# Shaping an antibody Fv against a bacterial KTSC domain

An isoleucine near the start of a helix gives this site its character: a hydrophobic side chain with asparagines, a glutamate and a glutamine close by. The target is a bacterial KTSC domain-containing protein, and the binder is an antibody Fv. The structures and binding effects described here all come from computation, and none has been measured.

Target sequence: MKRLPVRSSNLSSIGYDEGVLEIEFKTRKIYQYHNVPNIVYEQLMSAQSHGKYFASNIKKSYSYSKLR

Starting Fv: VH: QVQLQESGAELVRPGASVKLSCKASGYTSTSDYMNWVKQRPGQGLEWIGNIQPYSGNTNYNQKFKDKATLTVDKSSNTAYIQLSSPTSEDSAVYYCTRDMKGGSYWGQGTTLTVSA VL: DIQLTQSPALMSASPGEKVTMTCSASSSVDHVYWYQQKPRSSPKPWIYLTSKLISGVPARFSGSGSGTSYSLTISSMEAEDAATYYCQQYKDLIYTFGGGTKLELK

The predicted pose of the binder on its target:
Amino acid sequence: MKRLPVRSSNLSSIGYDEGVLEIEFKTRKIYQYHNVPNIVYEQLMSAQSHGKYFASNIKKSYSYSKLR
Amino acid sequence: QVQLQESGAELVRPGASVKLSCKASGYTSTSDYMNWVKQRPGQGLEWIGNIQPYSGNTNYNQKFKDKATLTVDKSSNTAYIQLSSPTSEDSAVYYCTRDMKGGSYWGQGTTLTVSA
Amino acid sequence: DIQLTQSPALMSASPGEKVTMTCSASSSVDHVYWYQQKPRSSPKPWIYLTSKLISGVPARFSGSGSGTSYSLTISSMEAEDAATYYCQQYKDLIYTFGGGTKLELK
């Protein structure tokens, strides 16, 4: 999945495709979050702090799988 | 091209169950929530609740939690709102809406009239 | 629940005037969305993600704000801009609408 680089202390890049939100962390770990509405992705990418938005709205709200 | 087609106008007596529908056509993701919005004549917009077609998950405005029941038929890409024990306060236009890439899409609205 | 308060509830402007209306949230939100509604019509998406214009919206419209304070501005009023404008927020899968600002042509 194509990801866009982001400016964040914890997140490195973020991608989205058909309800799957893919996040690369500064640790180089990659997670996919499932069944994420497009509005959540758009709000994440436009948030003043990507890390704060992710922690508050995504981290505990969606199932995920670890890619690597 | 995405379209949300709502069911036709309804005239019901108080207490008669009513179920309104909203069919999505064109490309849509089952991860995006379908929302319902109420507008009484000359009044503002009230969000009723939403449902995610993929999971069936629902969220409700507390004001409507005992009034509205949201369901979805994934195979027909159709969302439903059922109103329990309608009263004259339920007379309104009901919109379905869905947020997608680049903005939101709105149905044309369904007018419900509840009269004695 | 987050409440949105729109001010003023009613305003009027002459053609060419700058128009600014506000949307205040009871607690901090990430974005605000704006809708335009004319009589006997469904609401139309107008501005999304605080400041991005929906396709087809005239460039005289702009949106701005952060935290609890947001605004919609029309740089130069046109007769067709007379309508009711609603702000809306989305957080934790919950939507909230403001009460609306009715903008009339003076």

Binder residues are labelled HC (heavy chain) or LC (light chain), and unlabelled residues belong to the target. Numbering runs sequentially along each chain, with no antibody scheme applied.

At the outset, the first two HC loops meet target Glu18 and the stretch from Asn35 to Asn38. CDR-H3 reaches Ile39 and Glu42, while the LC covers the helix from Ile39 to Ser46 and extends to Tyr53. Each step is compared with the baseline, meaning the best design so far.

## The HC loops at the start of the helix

Step 1 combines HC p.Ser29Thr, p.Ser31Tyr, p.Asp32Trp and p.Asp99Ile, and the result is a large predicted loss. In the baseline, HC Ser29 grazes Glu18 and Gly19, HC Ser31 rests against Asn35, HC Asp32 hydrogen bonds to the Asn38 backbone, and HC Asp99 lies against Ile39. The variant cannot be placed reliably on the target, so its contacts are unknown. The new aromatic rings may crowd CDR-H1, but no single replacement can be blamed.

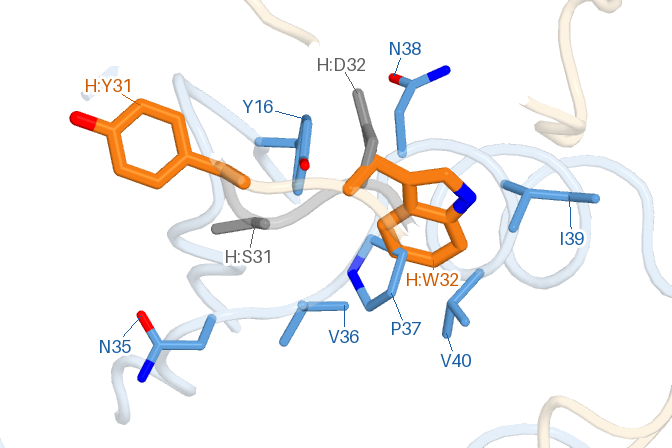
HC p.Ser31Tyr and p.Asp32Trp, laid onto the baseline pose near target Tyr16 and Asn35 to Val40, with old side chains gray, new ones orange and target residues blue. Here and below, any dashes link polar atoms that lie close in one sampled model; the text follows the consensus of the predictions, so the two can differ.

Step 2 tries HC p.Gly102Lys in CDR-H3, which scores about level with the baseline and is not kept. The glycine hydrogen bonds to Glu42 through its backbone, and the lysine does the same. A positive charge near a glutamate could in principle form a salt bridge, but none appears.

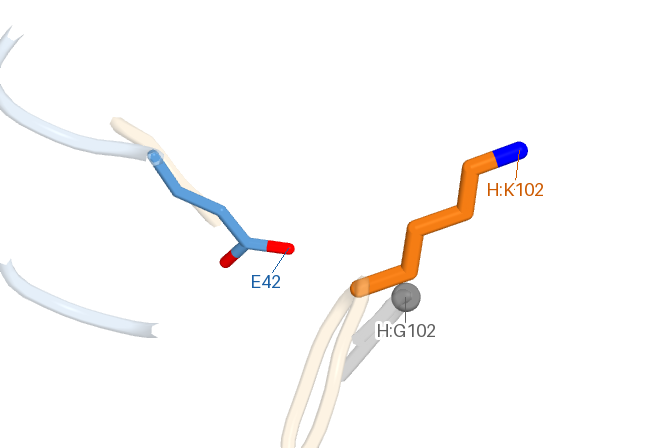
HC p.Gly102Lys beside target Glu42.

In step 3, HC p.Asp32Leu alone is predicted to weaken binding greatly. A carboxylate can accept a hydrogen bond from the Asn38 backbone, whereas leucine cannot and only brushes Tyr16 and Asn38. Around Asn35, HC Ser31 and HC Tyr54 lose their packing, and HC Gln52 trades its hydrogen bond for simple contact. New bonds from the HC Met100 backbone to Asn38 and from LC Tyr90 to Tyr62 do not compensate. The aspartate probably helps align the whole HC on this stretch.

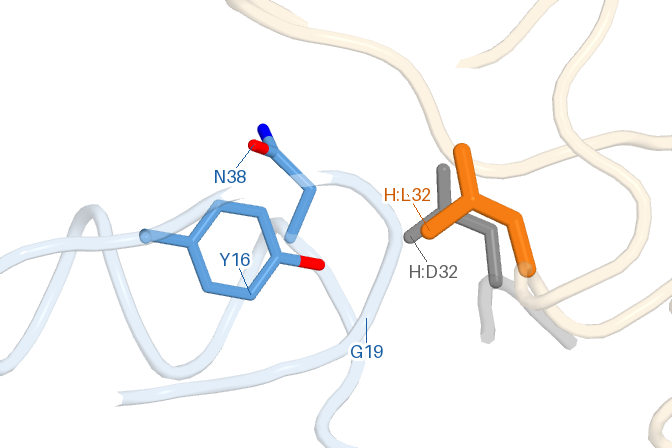
HC p.Asp32Leu near target Tyr16, Gly19 and Asn38, with the old binder laid onto the new pose.

## Both chains, from the loop to the helix face

Step 4 joins HC p.Asp32Gln with LC p.Tyr33Thr, p.Leu49His and p.Tyr90Ile, and scores far below the baseline. No dependable bound arrangement emerges. Besides changing the partner of Asn38, the set alters much of the cover over the helix. Originally, LC Tyr33 contacts Ile39 and hydrogen bonds to Gln43, LC Leu49 lies across Glu42, Gln43 and Ser46, and LC Tyr90 covers Ile39 and Val40. Disturbing both chains together may leave too little to hold the Fv in place.

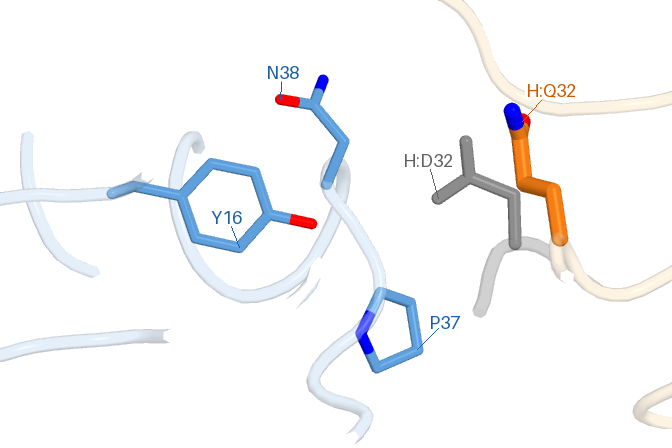
HC p.Asp32Gln, laid onto the baseline pose beside target Tyr16, Pro37 and Asn38.

With HC p.Asp32Phe, p.Tyr33Phe and p.Gln52Leu plus LC p.Asp92Glu in step 5, the modelled interaction gets much weaker. HC Phe33 keeps the contact with Pro37 and adds Asn35 and Val36. However, HC Phe32 only skims Glu18 and HC Leu52 only skims Asn35, so the bonds to the Asn38 and Asn35 backbones are gone. LC Glu92 loses the aspartate's faint contact with Ser56 and Asn57, and HC Asp99 leaves Ile39. Extra nonpolar contact seems a poor exchange for those directional bonds, although the replacements are not separated here.

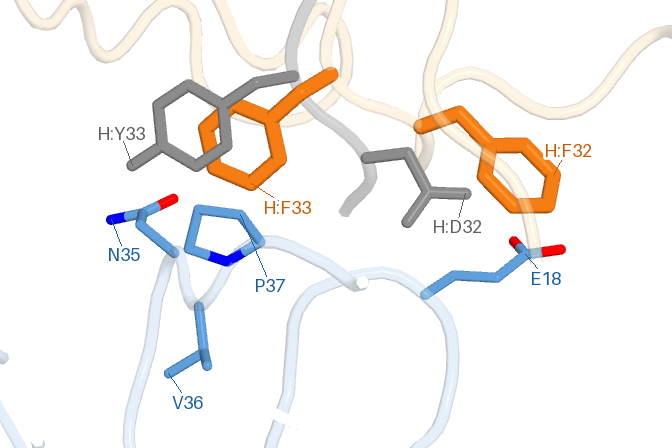
HC p.Tyr33Phe and p.Asp32Phe near target Glu18, Asn35, Val36 and Pro37, with the old binder laid onto the new pose.

Step 6, LC p.Leu49Arg in CDR-L2, brings a large predicted loss. Where leucine sits against Glu42, Gln43 and Ser46, arginine makes only glancing contact with Glu42, despite their opposite charges. HC Gly102 also loses its bond to Glu42, LC Asp30 leaves Tyr53, and LC His31 stops packing against Gln43. A compact, nonpolar side chain apparently seats the LC on this helix better than a long, charged one.

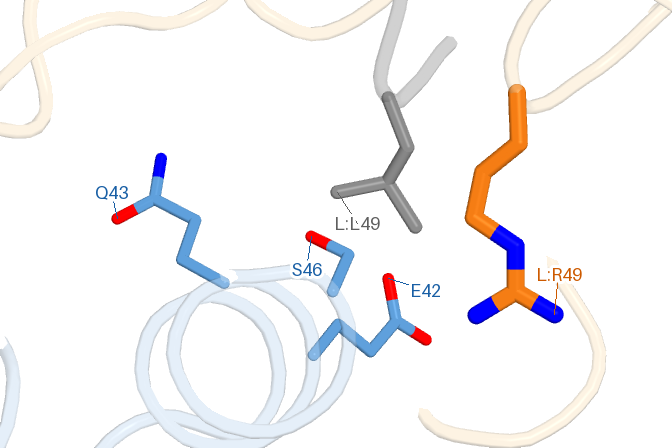
LC p.Leu49Arg with target Glu42, Gln43 and Ser46.

Step 7 makes LC p.Tyr90Asp in CDR-L3, which is predicted to weaken binding sharply. The tyrosine covers Ile39 and Val40 while its backbone hydrogen bonds to Gln43. The variant has no trustworthy placement to inspect, but a likely cause is the cost of putting a short, strongly hydrated carboxylate against hydrophobic side chains. The starting Fv remains the baseline.

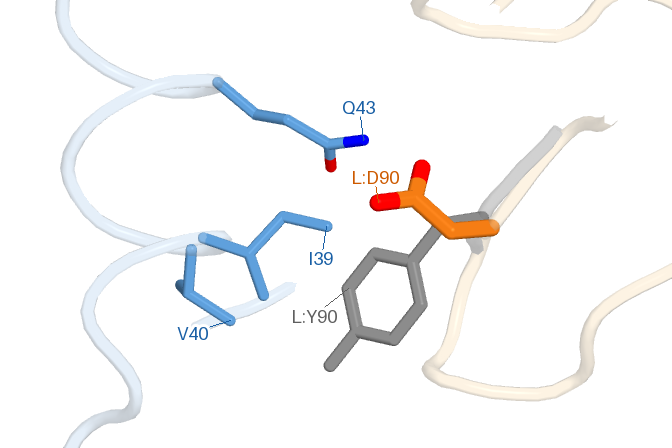
LC p.Tyr90Asp, laid onto the baseline pose at target Ile39, Val40 and Gln43.

## CDR-H2, CDR-H3 and the LC rim

Step 8 makes HC p.Tyr54Ser in CDR-H2, which is predicted to strengthen binding and becomes the baseline. The tyrosine leans on Asn35, whereas the serine hydrogen bonds to it. A small hydroxyl group suits an asparagine in a loop, but the benefit may simply come from removing a bulky ring. This comparison alone cannot distinguish the two effects.

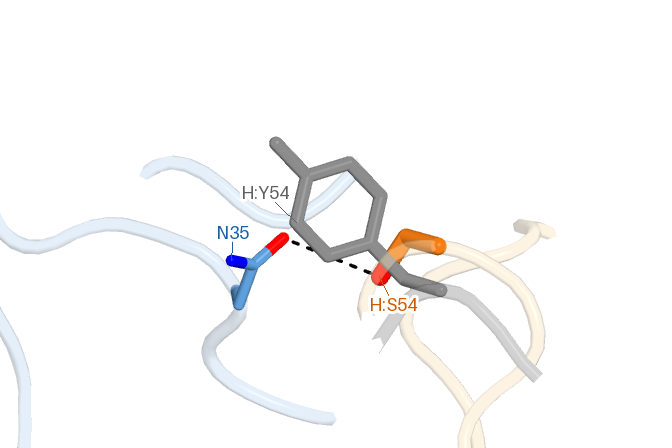
HC p.Tyr54Ser next to target Asn35.

In step 9, HC p.Asp99Ser leaves the modelled interaction essentially unchanged, so the aspartate stays. Both residues rest against Ile39, and the variant adds a bond from the HC Lys101 backbone to Asn38 without evident benefit. Unlike HC Asp32, this position seems to have little need for its carboxylate.

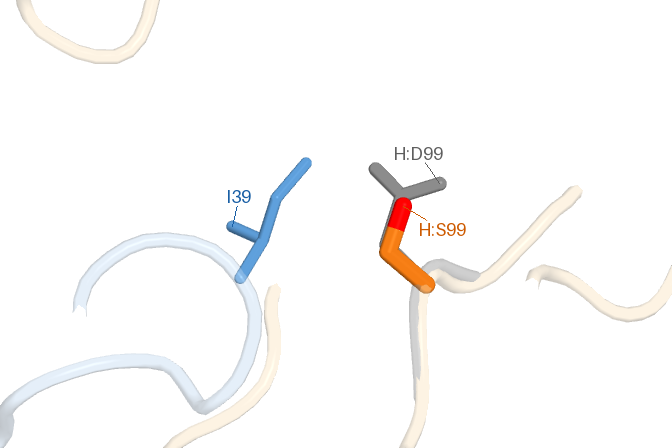
HC p.Asp99Ser beside target Ile39.

Step 10, LC p.Asp30Ile in CDR-L1, gives neither a predicted gain nor a loss and is set aside. Isoleucine contacts Tyr53 as the aspartate does, while neighbouring LC His31 loses contact with Ser46. Any advantage of a nonpolar partner for the ring may be offset by that shift.

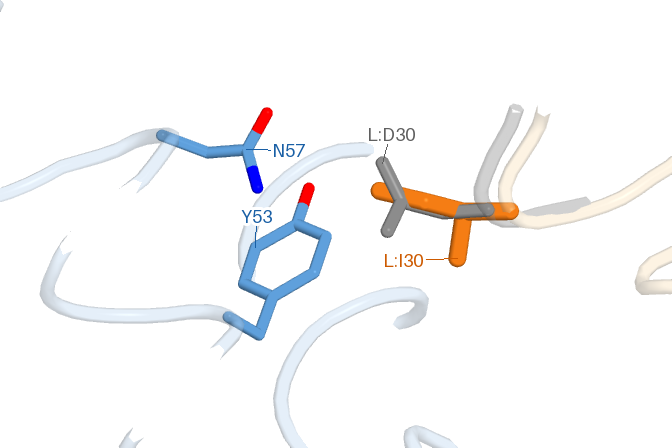
LC p.Asp30Ile with target Tyr53 and Asn57.

Step 11 introduces LC p.Asp92Leu in CDR-L3, and the design scores above the baseline. The aspartate hardly reaches Asn57, while leucine settles against it. Even a polar residue offers surface for packing, and leucine plausibly uses that surface without the cost of stripping water from a charge. The replacement is carried forward alongside HC Ser54.

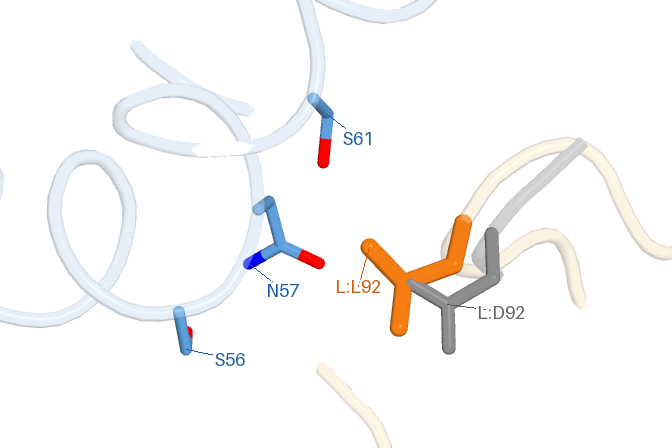
LC p.Asp92Leu near target Ser56, Asn57 and Ser61.

## Around Glu42 and Gln43

Step 12 applies HC p.Gly102Lys to the updated baseline, with no appreciable predicted change. This time the backbone bond to Glu42 disappears, and the lysine has no lasting contact with the target. That bond therefore looks dispensable. The baseline keeps its glycine.

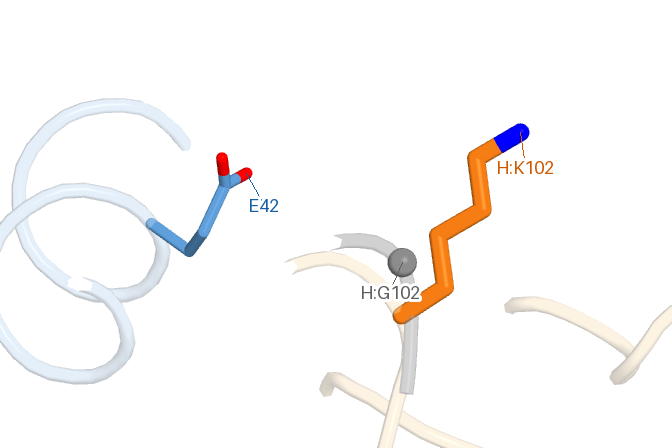
HC p.Gly102Lys and target Glu42.

Step 13 combines HC p.Gly102Lys with LC p.His31Phe, p.Val32Ile and p.Tyr90Leu. The modelled interaction gets stronger, and all four enter the baseline. LC Phe31 gives up the histidine's hydrogen bond to the Gln43 backbone but extends its packing from Gln43 and Ser46 to Ala47. LC Leu90 retains Ile39 while losing Val40 and the backbone bond to Gln43. Neither LC Ile32 nor HC Lys102 touches the target consistently.

Elsewhere, HC Asp32 adds packing and further hydrogen bonding with Asn38, and HC Lys101 comes against Glu42. Broader nonpolar cover of the helix and a closer HC fit could both contribute, so the credit belongs to the set. Read alongside step 7, this suggests that LC position 90 can do without an aromatic ring in this setting, provided it stays hydrophobic.

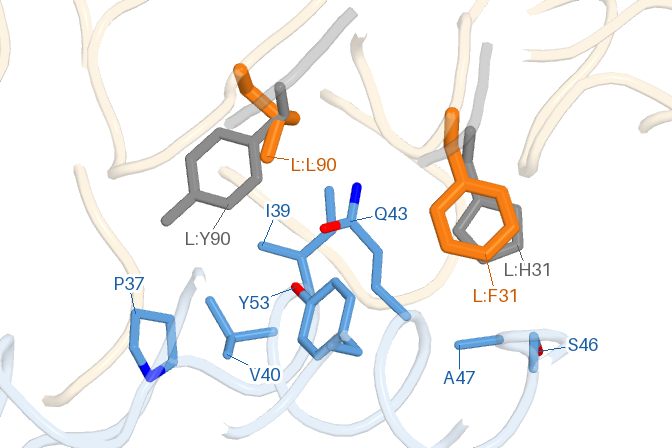
LC p.His31Phe and p.Tyr90Leu among target residues including Ile39, Val40, Gln43, Ser46 and Ala47.

## Around Asn35, Asn38 and Asn57

Step 14 combines HC p.Asp32Lys and p.Ser54Arg with LC p.Tyr33Phe and p.Leu92Gly, for a large predicted loss. HC Lys32 scarcely meets Asn38 and cannot accept hydrogen bonds as aspartate does. HC Arg54 bonds to the Glu18 backbone instead of Asn35. LC Phe33 still contacts Ile39 and Gln43 but lacks the hydroxyl for a hydrogen bond, and LC Gly92 swaps packing on Asn57 for a backbone bond to Tyr62.

The neighbours rearrange too. HC Ser29 and HC Ser31 engage Glu18, HC Tyr33 takes over from HC Gln52 at the Asn35 backbone, and LC Lys91 loses its bond to Asn57. Step 3 makes the removal of HC Asp32 a reasonable suspect, though the other replacements may share the cost. None is kept.

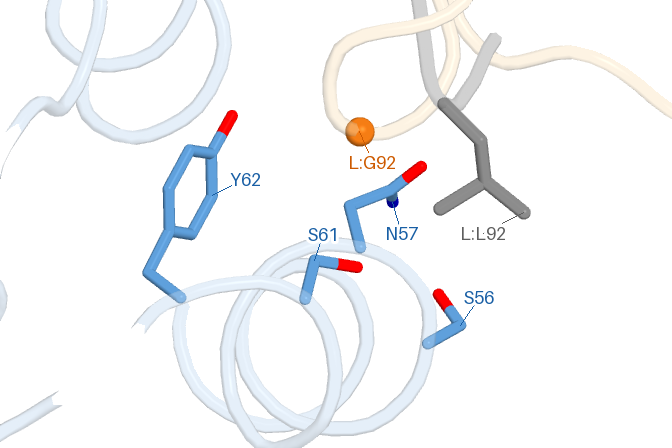
LC p.Leu92Gly near target Ser56, Asn57, Ser61 and Tyr62.

In step 15, HC p.Ser54Gly scores about the same as the baseline, and serine stays. Glycine loses the hydrogen bond to Asn35, and HC Asp32 loses its added contacts with Asn38 while keeping the backbone bond. Since the serine's bond can go at so little cost, the predicted gain in step 8 more likely reflects removal of the tyrosine's bulk.

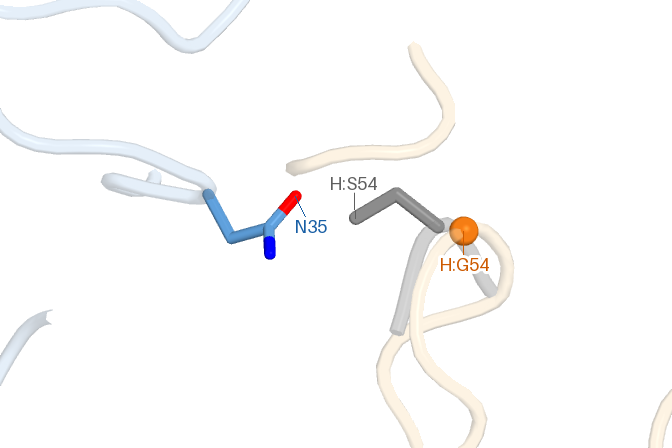
HC p.Ser54Gly next to target Asn35.

Step 16 tries HC p.Lys101Arg in CDR-H3, and predicted binding holds steady, so it is not adopted. Lysine lies against Asn38 and Glu42. Arginine keeps both contacts, reaches Tyr41 and hydrogen bonds to Asn38. The contacts do not explain why this fuller engagement brings no benefit.

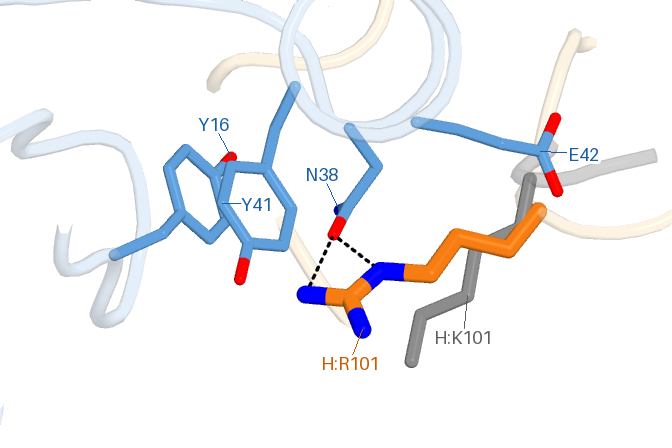
HC p.Lys101Arg with target Tyr16, Asn38, Tyr41 and Glu42.

## The interface as a whole

The best design is the one from step 13, which scores far above the starting Fv. It carries HC p.Tyr54Ser and p.Gly102Lys with LC p.His31Phe, p.Val32Ile, p.Tyr90Leu and p.Asp92Leu, and its interface is predicted with confidence.

Final Fv: VH: QVQLQESGAELVRPGASVKLSCKASGYTSTSDYMNWVKQRPGQGLEWIGNIQPSSGNTNYNQKFKDKATLTVDKSSNTAYIQLSSPTSEDSAVYYCTRDMKKGSYWGQGTTLTVSA VL: DIQLTQSPALMSASPGEKVTMTCSASSSVDFIYWYQQKPRSSPKPWIYLTSKLISGVPARFSGSGSGTSYSLTISSMEAEDAATYYCQQLKLLIYTFGGGTKLELK

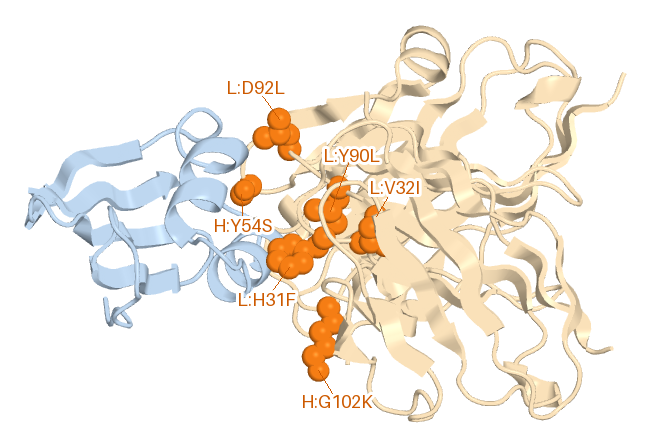
The final complex, with the target pale blue, the binder pale orange and side chains that differ from the start as orange spheres.

From Asn35 to Asn38, the predictions favor polar side chains that hydrogen bond to the target backbone. HC Asp32 is the clearest case: every variant that replaces it scores far lower, although only leucine is tried alone. HC Gln52 bonds to the Asn35 backbone, HC Tyr33 covers Pro37, and HC position 54 does best with something small, such as serine or glycine.

From Ile39 to Ala47, they favor hydrophobic cover. That means leucine at LC position 49 and a nonpolar partner for Ile39 at LC position 90, with LC Phe31 and the hydrogen-bonding LC Tyr33 supported only by grouped replacements. At the rim, LC Leu92 is preferred to aspartate against Asn57. HC positions 99, 101 and 102 and LC position 30 tolerate the single replacements tried.

The predictions argue against replacing HC Asp32, putting bulk at HC position 54, or introducing charge, as tried with arginine at LC position 49 and aspartate at LC position 90. Overall, they favor an HC that bonds to the backbone leading into the helix and an LC that lays mostly nonpolar side chains along its face.